The starting design is a nanobody that lies against a lipocalin-like domain-containing protein from Floricoccus, touching it mainly through CDR2 and CDR3.

Target: MENFEGSNNWLIGSWYCQEWETSYSFSKNDDEWIMTDEDLGFNKNIIIESEDENQIIFASVKNGTRYIIEKVSNKEMKFQQVAKKGMLGMTNIVTFTKKK

Starting nanobody: EVQLVESGGGLVQPGGSLRLSCAASGYPISGLTVGWYRQAPGKGREFVAAINDRGDTSYADSVKGRFTISRDNSKNTVYLQMNSLRAEDTAVYYCAARYSFPPGPFYWGQGTQVTVSS

Structure prediction before any mutation:
């Protein structure tokens, strides 16, 4: 398991995707990550399945859904939701921009 | 295209109860995430409660323990049971829904008035 603790701080905060008209936020408490749907208040416990300096793949603890995040800058990222391993289904790759 | 029609609003005394219904057409609610929002006069629209395609629920802190969201897939309808109503619950209540996967913009109902007055 890769340890990029200091390199992941750019992700913490609130992000907006215009294509989906959707806001997600990412927070971290100790080693526990939470992705929150800001419009509906749903929280998802997620864990890092893999990471390198520009990409993080999260997996949902509950159901194994994966979230592929590619850093473009401290205020822009590419995002894709993908079904758990062995299942079909994925979104288009979309862009999220950091709110404030 | 998803269409939503709210019903069940009305005038009620503090401490009373109402049940709101959100009837959907054009798409099965089993594939939607559905929420309730409310807007009091002179205020912005605020989140109340939501239920996703898996049946998970989310509530605003101001309504936890008093409001319950549920759904009946066979009737394509989502319900908001509102108990222990207070004056601050007075608002137009809107049903809103969007596709659960991938997400998209919300479809909104027309709203139903809830008035809590002594």
């Amino acid at each position: 398991m890769e340890n990029f603790e200091g390199s992941n701080n750019w992700l913490i905060g609130s992000w907006y995707c215009q294509e989906w008209e959707t806001s997600y936020s990412f927070s971290k408490n100790d080693d526990e990550w939470i992705m929150t749907d800001e419009d509906l208040g749903f929280n998802k416990n997620i864990i890092i399945e893999s990471e390198d300096e520009n990409q993080i793949i999260f997996a949902s603890v509950k159901n194994g859904t994966r979230y592929i995040i590619e850093k473009v800058s401290n205020k822009e990222m590419k995002f894709q939701q993908v079904a758990k391993k062995g299942m079909l289904g994925m979104t288009n790759i979309v862009t999220f921009t950091k709110k404030k | 295209e998803v269409q939503l029609v709210e019903s069940g609003g009305g005038l009620v005394q503090p401490g009373g109860s109402l049940r709101l219904s959100c009837a959907a057409s054009g798409y099965p609610i089993s594939g939607l995430t559905v929420g309730w929002y409310r807007q009091a006069p002179g205020k912005g629209r605020e989140f109340v409660a939501a239920i996703n395609d898996r049946g998970d629920t989310s509530y605003a802190d101001s309504v936890k323990g008093r409001f319950t969201i549920s759904r009946d897939n066979s009737k394509n309808t989502v319900y908001l049971q509102m108990n222990s109503l207070r004056a601050e619950d007075t608002a137009v209540y809107y049903c809103a829904a969007r596709y659960s996967f991938p997400p998209g913009p919300f479809y909104w109902g027309q709203g139903t008035q809830v008035t809590v007055s002594s």

Numbering runs sequentially along each chain, not by an antibody scheme. The binder's CDR2 and nearby framework gather around target Leu40 and Phe42. In CDR3, Arg98 pairs with target Asp37 and Asp39, while Phe101, Pro102 and Pro103 cover the surface around target Trp20 and Thr91. Every structure and every effect on binding described here comes from computation, not experiment. Each mutant is made from and compared with the best design so far, called the reference, and all edits are in the binder.

The first mutant is N52Y+R54K+R98F+F106N. Asn52 touches target Phe42, Arg54 sits near the like-charged target Lys44, Arg98 makes its salt bridges, and Phe106 covers target Asp39 and Leu40. When it comes to these edits, predicted binding gets much worse. No reliable pose emerges. Phenylalanine cannot replace arginine's polar bonds, which may contribute.

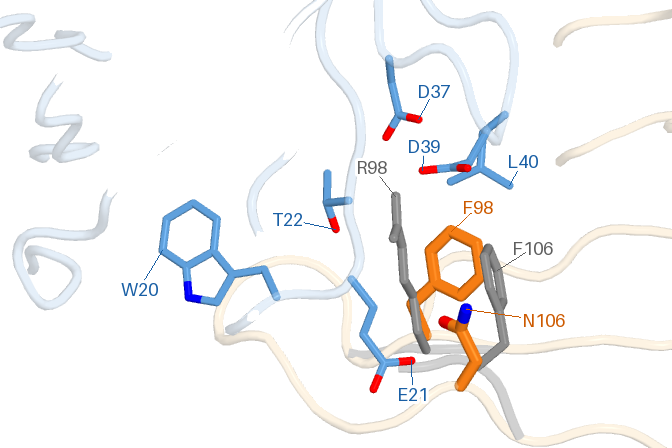
R98F and F106N on the earlier pose near target Asp37, Asp39 and Leu40, with old side chains gray, new ones orange and target residues blue. Each close-up shows one of several predicted models, with close polar atoms joined by dashes; the text follows the consensus of the predictions, so the two can differ.

T33S+R98N+F106L shortens Thr33, a CDR1 contact with target Leu40, along with Arg98 and Phe106 beside target Asp39. What happens to predicted binding is that it goes down sharply. The pose is uncertain; shrinking these side chains together may leave too little grip.

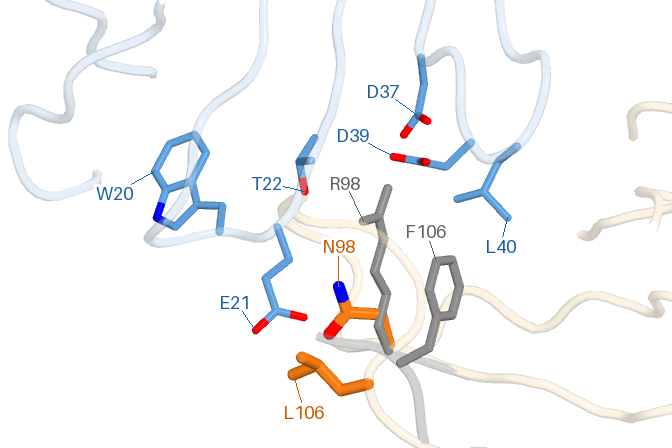
R98N and F106L on the earlier pose, near target Asp37, Asp39 and Leu40.

In T33L+T57Y+F101L, Thr33 meets target Leu40, Thr57 grazes target Phe42, and Phe101 lies across target Gln81, Gly89, Met90 and Thr91. For modelled binding, the combination is detrimental. Its placement is unclear, but leucine may cover that broad patch less well than a ring.

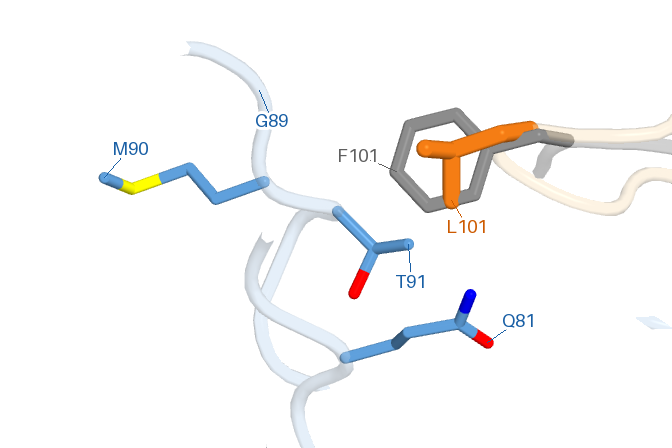
F101L with target Gln81, Gly89, Met90 and Thr91.

A50L+S58D+G104Y alters Ala50, against target Leu40 and Phe42; Ser58, hydrogen-bonded to the backbone of target Leu40 and Gly41; and Gly104, skimming target Trp20. These edits are expected to weaken the complex greatly. No dependable pose is found, perhaps because the small residues occupy tight spaces.

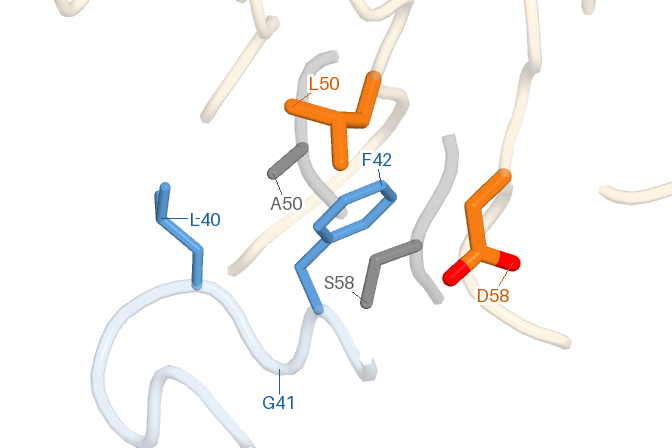
S58D and A50L with target Leu40, Gly41 and Phe42.

A50V+D56I+S58L+P103W revisits Ala50 and Ser58 beside target Phe42, and replaces Asp56, salt-bridged to target Lys62, and Pro103, against target Trp20. With this set, predicted binding gets much worse. The pose is unresolved; added bulk and lost polar partners could both matter.

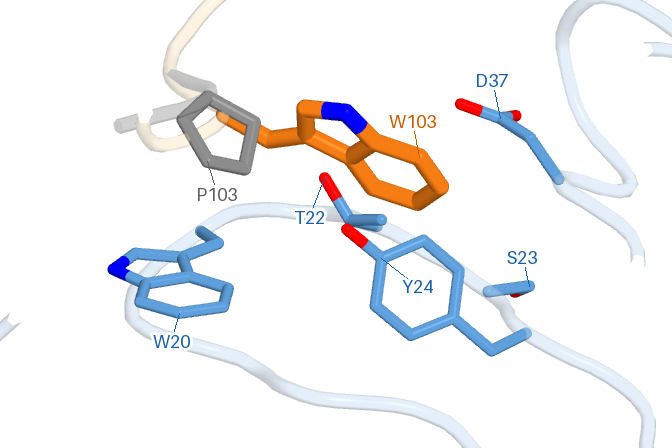
P103W on the earlier pose, near target Trp20, Thr22 and Tyr24.

In L32F+T33S+Y99R, only Thr33 has a steady contact, with target Leu40. Here computed binding goes up, and the mutant becomes the reference. Ser33 still touches Leu40, and binder Arg98 now also leans on target Thr22. Phe32 and Arg99 make no lasting contact, so any benefit from them is probably indirect, perhaps through loop shape.

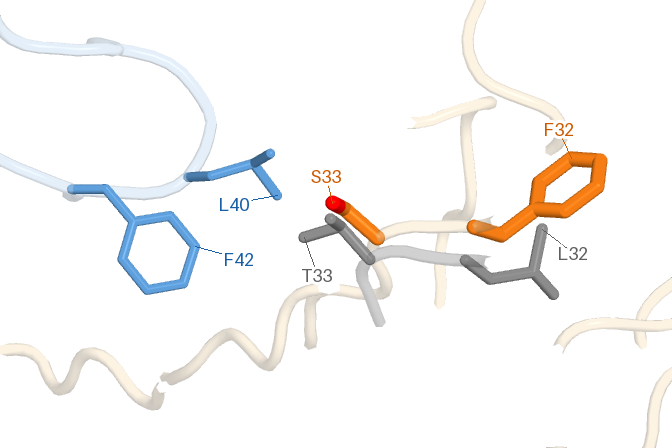
T33S and L32F with target Leu40 and Phe42.

N52D+R54Y+R98N+F106L changes Asn52, on target Phe42; Arg54, brushing target Asn63; Arg98, bonded to target Glu21, Thr22 and Asp39; and Phe106, on target Asp39 and Leu40. For predicted binding, these edits are highly beneficial, and they are carried into a new reference.

Asp52 stays on Phe42, Tyr54 settles against Asn63, Asn98 hydrogen-bonds to target Asp37, and Leu106 touches Asp39. Binder Tyr37 shifts its hydrogen bond from the Asp39 backbone to that of Leu40, which it also leans on, and the binder's Ser100 backbone bonds to target Gln81. Binder Phe47 loses Leu40, and Asp56 loses its salt bridge. Less positive charge near the target's lysines may help, though no edit is isolated. R98N and F106L also appeared in the second mutant, so their effect seems to depend on the surrounding sequence.

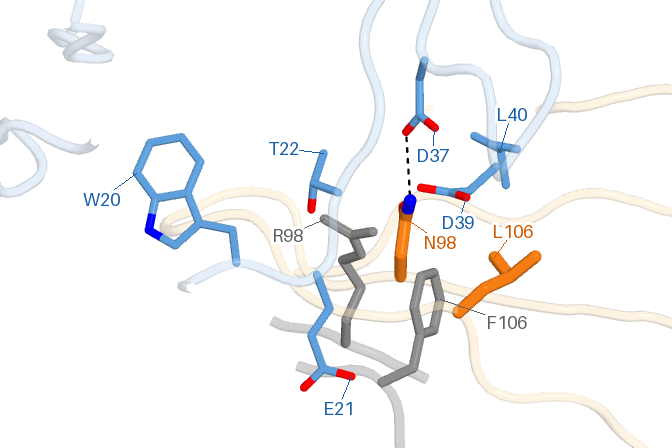
R98N and F106L with target Thr22, Asp37, Asp39 and Leu40.

D52W+D56S+P103I+L106Y replaces residues touching target Phe42, Lys62, Trp20 and Asp39, respectively. The complex is expected to weaken greatly. It has no trustworthy pose; the large rings may crowd the interface.

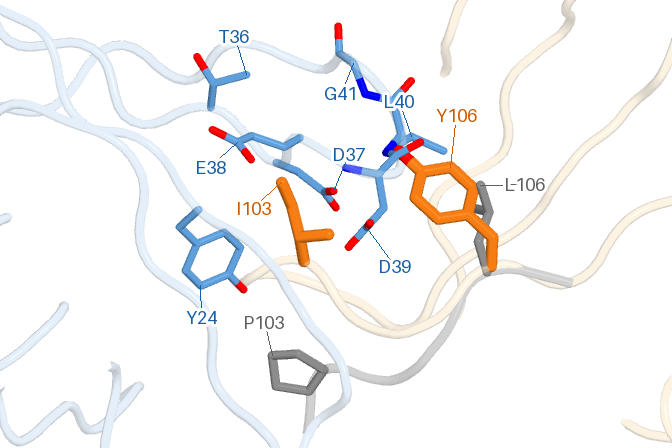
P103I and L106Y on the earlier pose, near target Tyr24, Asp37 and Asp39.

In S33V+Y54R+N98R+P103G, Ser33 grazes target Leu40, Tyr54 meets target Asn63, Asn98 bonds to target Asp37, and Pro103 rests on target Trp20. When it comes to this mutant, modelled binding gets far worse. The pose is uncertain, and glycine may loosen a loop that proline braces.

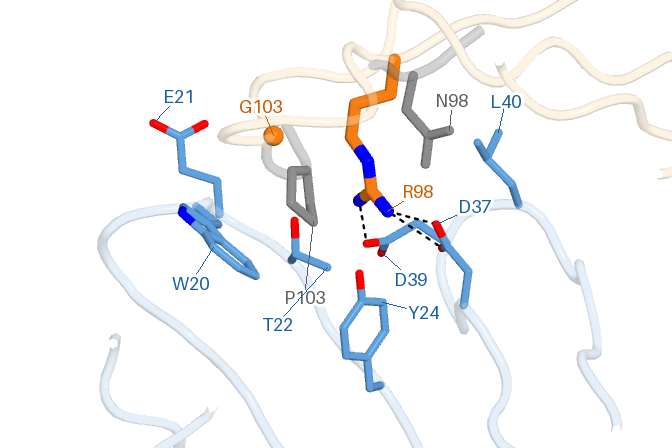
N98R and P103G with target Trp20, Asp37 and Asp39.

D52E+Y54E+D56N alters the CDR2 contacts with target Phe42, Asn63 and Lys62. What happens to predicted binding is that it falls steeply. Yet those contacts persist, Glu52 gains a salt bridge with target Lys44, and Glu54 gains one with target Lys84. The contacts do not explain the drop, although ion pairs often repay little of the cost of shedding water.

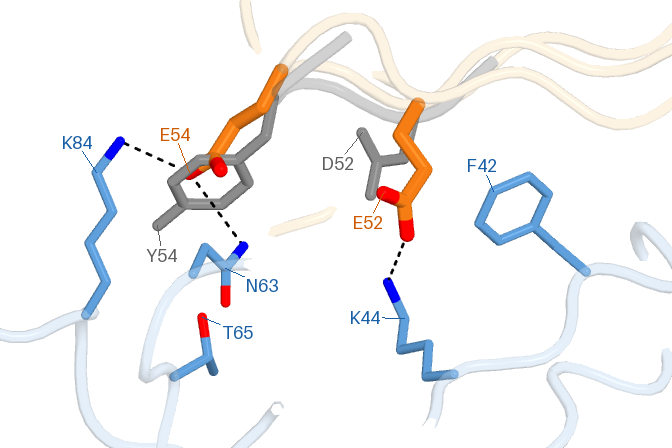
Y54E and D52E with target Phe42, Lys44, Asn63 and Lys84.

In P28T+S58N+N98R+P103Q, Pro28 has no regular contact, while the others touch target Phe42, Asp37 and Trp20, respectively. For computed binding, the set is strongly detrimental. Arg98 bridges target Asp37 and Asp39, and Gln103 hydrogen-bonds to target Thr22 and Tyr24. However, binder Tyr37 loses target Leu40 and binder Phe101 loses target Met90, so the polar gains may come at the expense of fit.

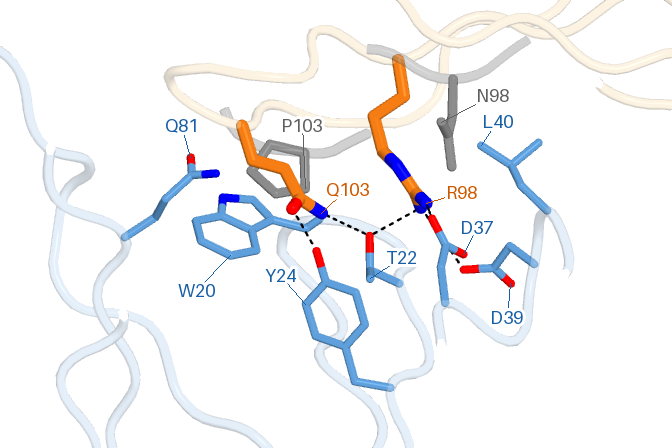
P103Q and N98R with target Thr22, Tyr24, Asp37 and Asp39.

A50E+D52N+Y54L+G104E changes Ala50 and Asp52, both on target Phe42; Tyr54, on target Asn63; and Gly104, skimming target Trp20 through Thr22. These edits are expected to weaken the complex substantially. No firm pose results. Glu50 would put charge against a nonpolar patch, and Glu104 might repel target Glu21.

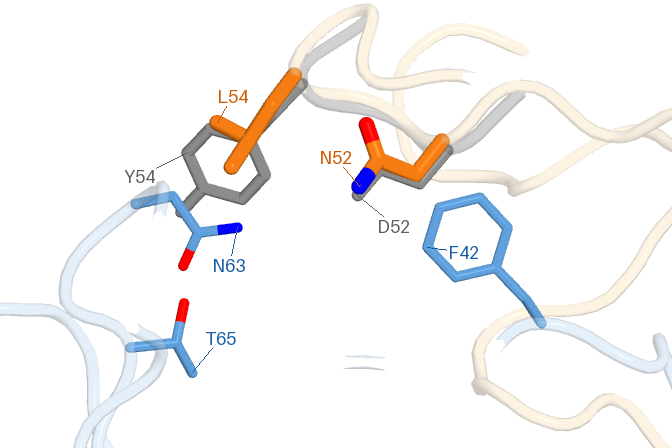
Y54L and D52N on the earlier pose, near target Phe42, Asn63 and Thr65.

D52L+D56E+S100Q+G104H replaces contacts with target Phe42 and Lys62, the residue whose backbone bonds to target Gln81, and the glycine near target Trp20. Predicted binding gets much worse. Placement is again doubtful; the loop may need glycine's small size or backbone freedom.

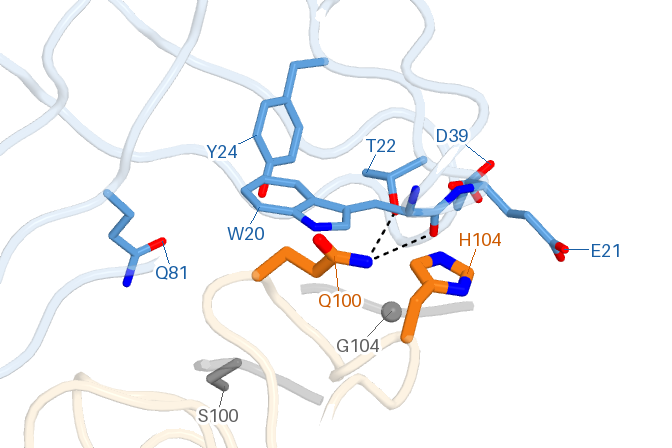
G104H and S100Q with target Trp20, Glu21 and Gln81.

A50S+N98G+P102A+L106I involves residues touching target Leu40 and Phe42, Asp37, Thr91 and Asp39, in that order. Modelled binding goes down markedly. The pose shifts: Ser50 loses Leu40, Gly98 cannot keep the Asp37 bond, Ala102 makes only glancing contacts, and binder Asp52 and Ser58 leave Phe42. Trimming side chains probably removes supports that position the binder.

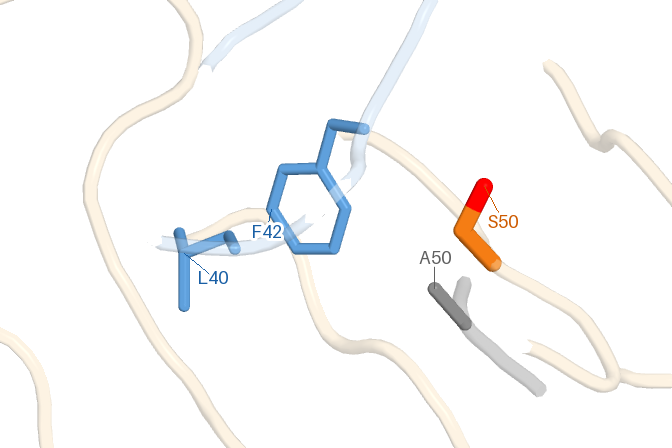
A50S with target Leu40 and Phe42.

In S33G+I51M+N98Q+P105I, Ser33 and Ile51 lightly brush target Leu40 and Phe42, Asn98 bonds to target Asp37, and Pro105 rests on target Glu21. For predicted binding, this is very detrimental. With no settled pose, the cause is unclear, though glutamine may overreach asparagine's partner.

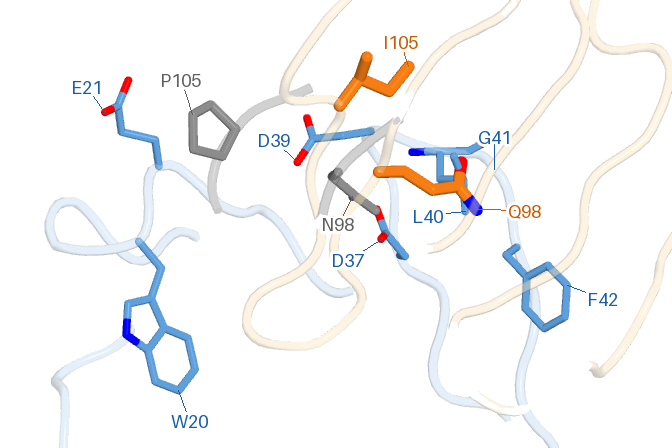
N98Q and P105I on the earlier pose, near target Glu21, Asp37 and Asp39.

N98K+P102L+L106F changes the CDR3 contacts with target Asp37, Thr91 and Asp39. The edits are expected to weaken the complex severely. No convincing pose appears, suggesting that a positive charge near the aspartates is not enough to offset the other changes.

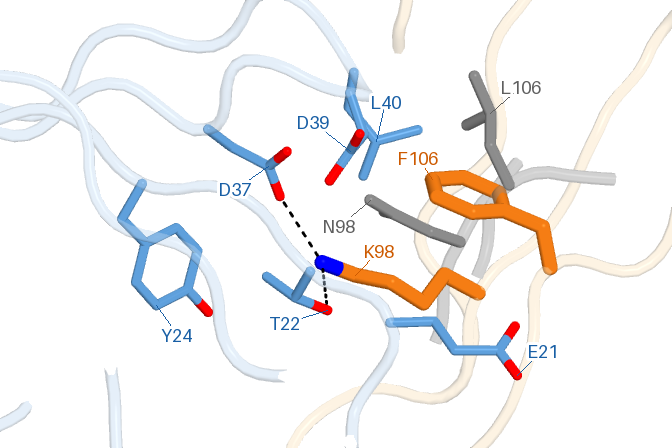
N98K and L106F with target Asp37, Asp39 and Leu40.

A50M+D52E+Y54F+P105L alters Ala50 and Asp52 at target Phe42, Tyr54 at target Asn63, and Pro105 at target Glu21. With these edits, computed binding gets far worse. The pose is undetermined; crowding at position 50 and a lost proline are both plausible causes.

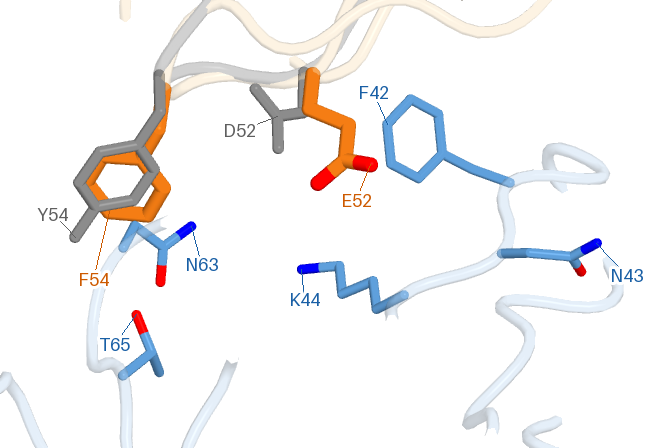
Y54F and D52E on the earlier pose, near target Phe42, Lys44 and Asn63.

S33V+Y54D+N98R+P103Q replaces residues near target Leu40, Asn63, Asp37 and Trp20, respectively. What happens to predicted binding is that it drops heavily. Asp54 pairs with target Lys84, Arg98 bridges target Asp37 and Asp39, and Gln103 bonds to target Thr22 and Tyr24. Meanwhile, binder Pro105 leaves target Glu21 and binder Leu106 leaves Asp39, hinting that CDR3 is displaced.

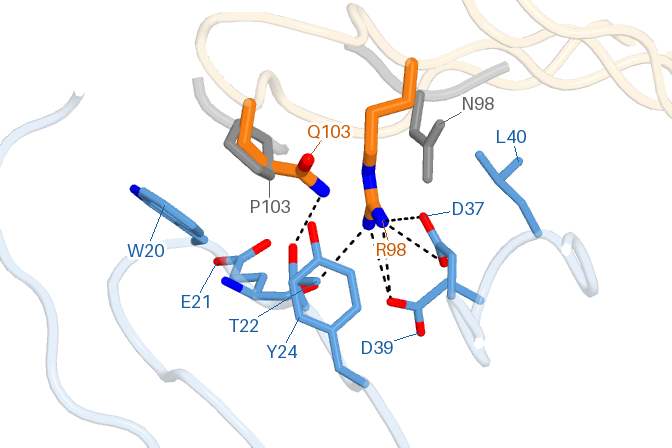
P103Q and N98R with target Thr22, Tyr24, Asp37 and Asp39.

The best design overall is the seventh mutant, carrying L32F+T33S+N52D+R54Y+R98N+Y99R+F106L. Its interface is modelled with confidence, and its predicted binding is far better than at the start.

Final nanobody: EVQLVESGGGLVQPGGSLRLSCAASGYPISGFSVGWYRQAPGKGREFVAAIDDYGDTSYADSVKGRFTISRDNSKNTVYLQMNSLRAEDTAVYYCAANRSFPPGPLYWGQGTQVTVSS

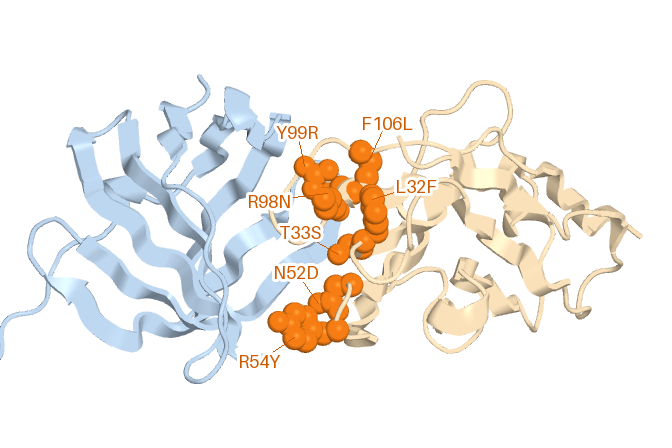
The final complex, with the target pale blue, the binder pale orange and side chains that differ from the start as orange spheres.

Because edits always came in groups, preferences at single positions remain inferences. Around target Leu40 and Phe42, the predictions favor binder Tyr37 with compact Ala50, Asp52 and Ser58, flanked by Tyr54 on target Asn63 and Asp56 on target Lys62. At target Asp37 and Asp39, they favor short, neutral Asn98 and aliphatic Leu106, given the accompanying edits. The rest of CDR3 is best kept intact: the Ser100 backbone for target Gln81, aromatic Phe101 across target Gly89 through Thr91, flexible Gly104, and Pro102, Pro103 and Pro105 against target Thr91, Trp20 and Glu21. The predictions argue against enlarging positions 50, 58 and 104, replacing those prolines, or giving up close fit for extra salt bridges.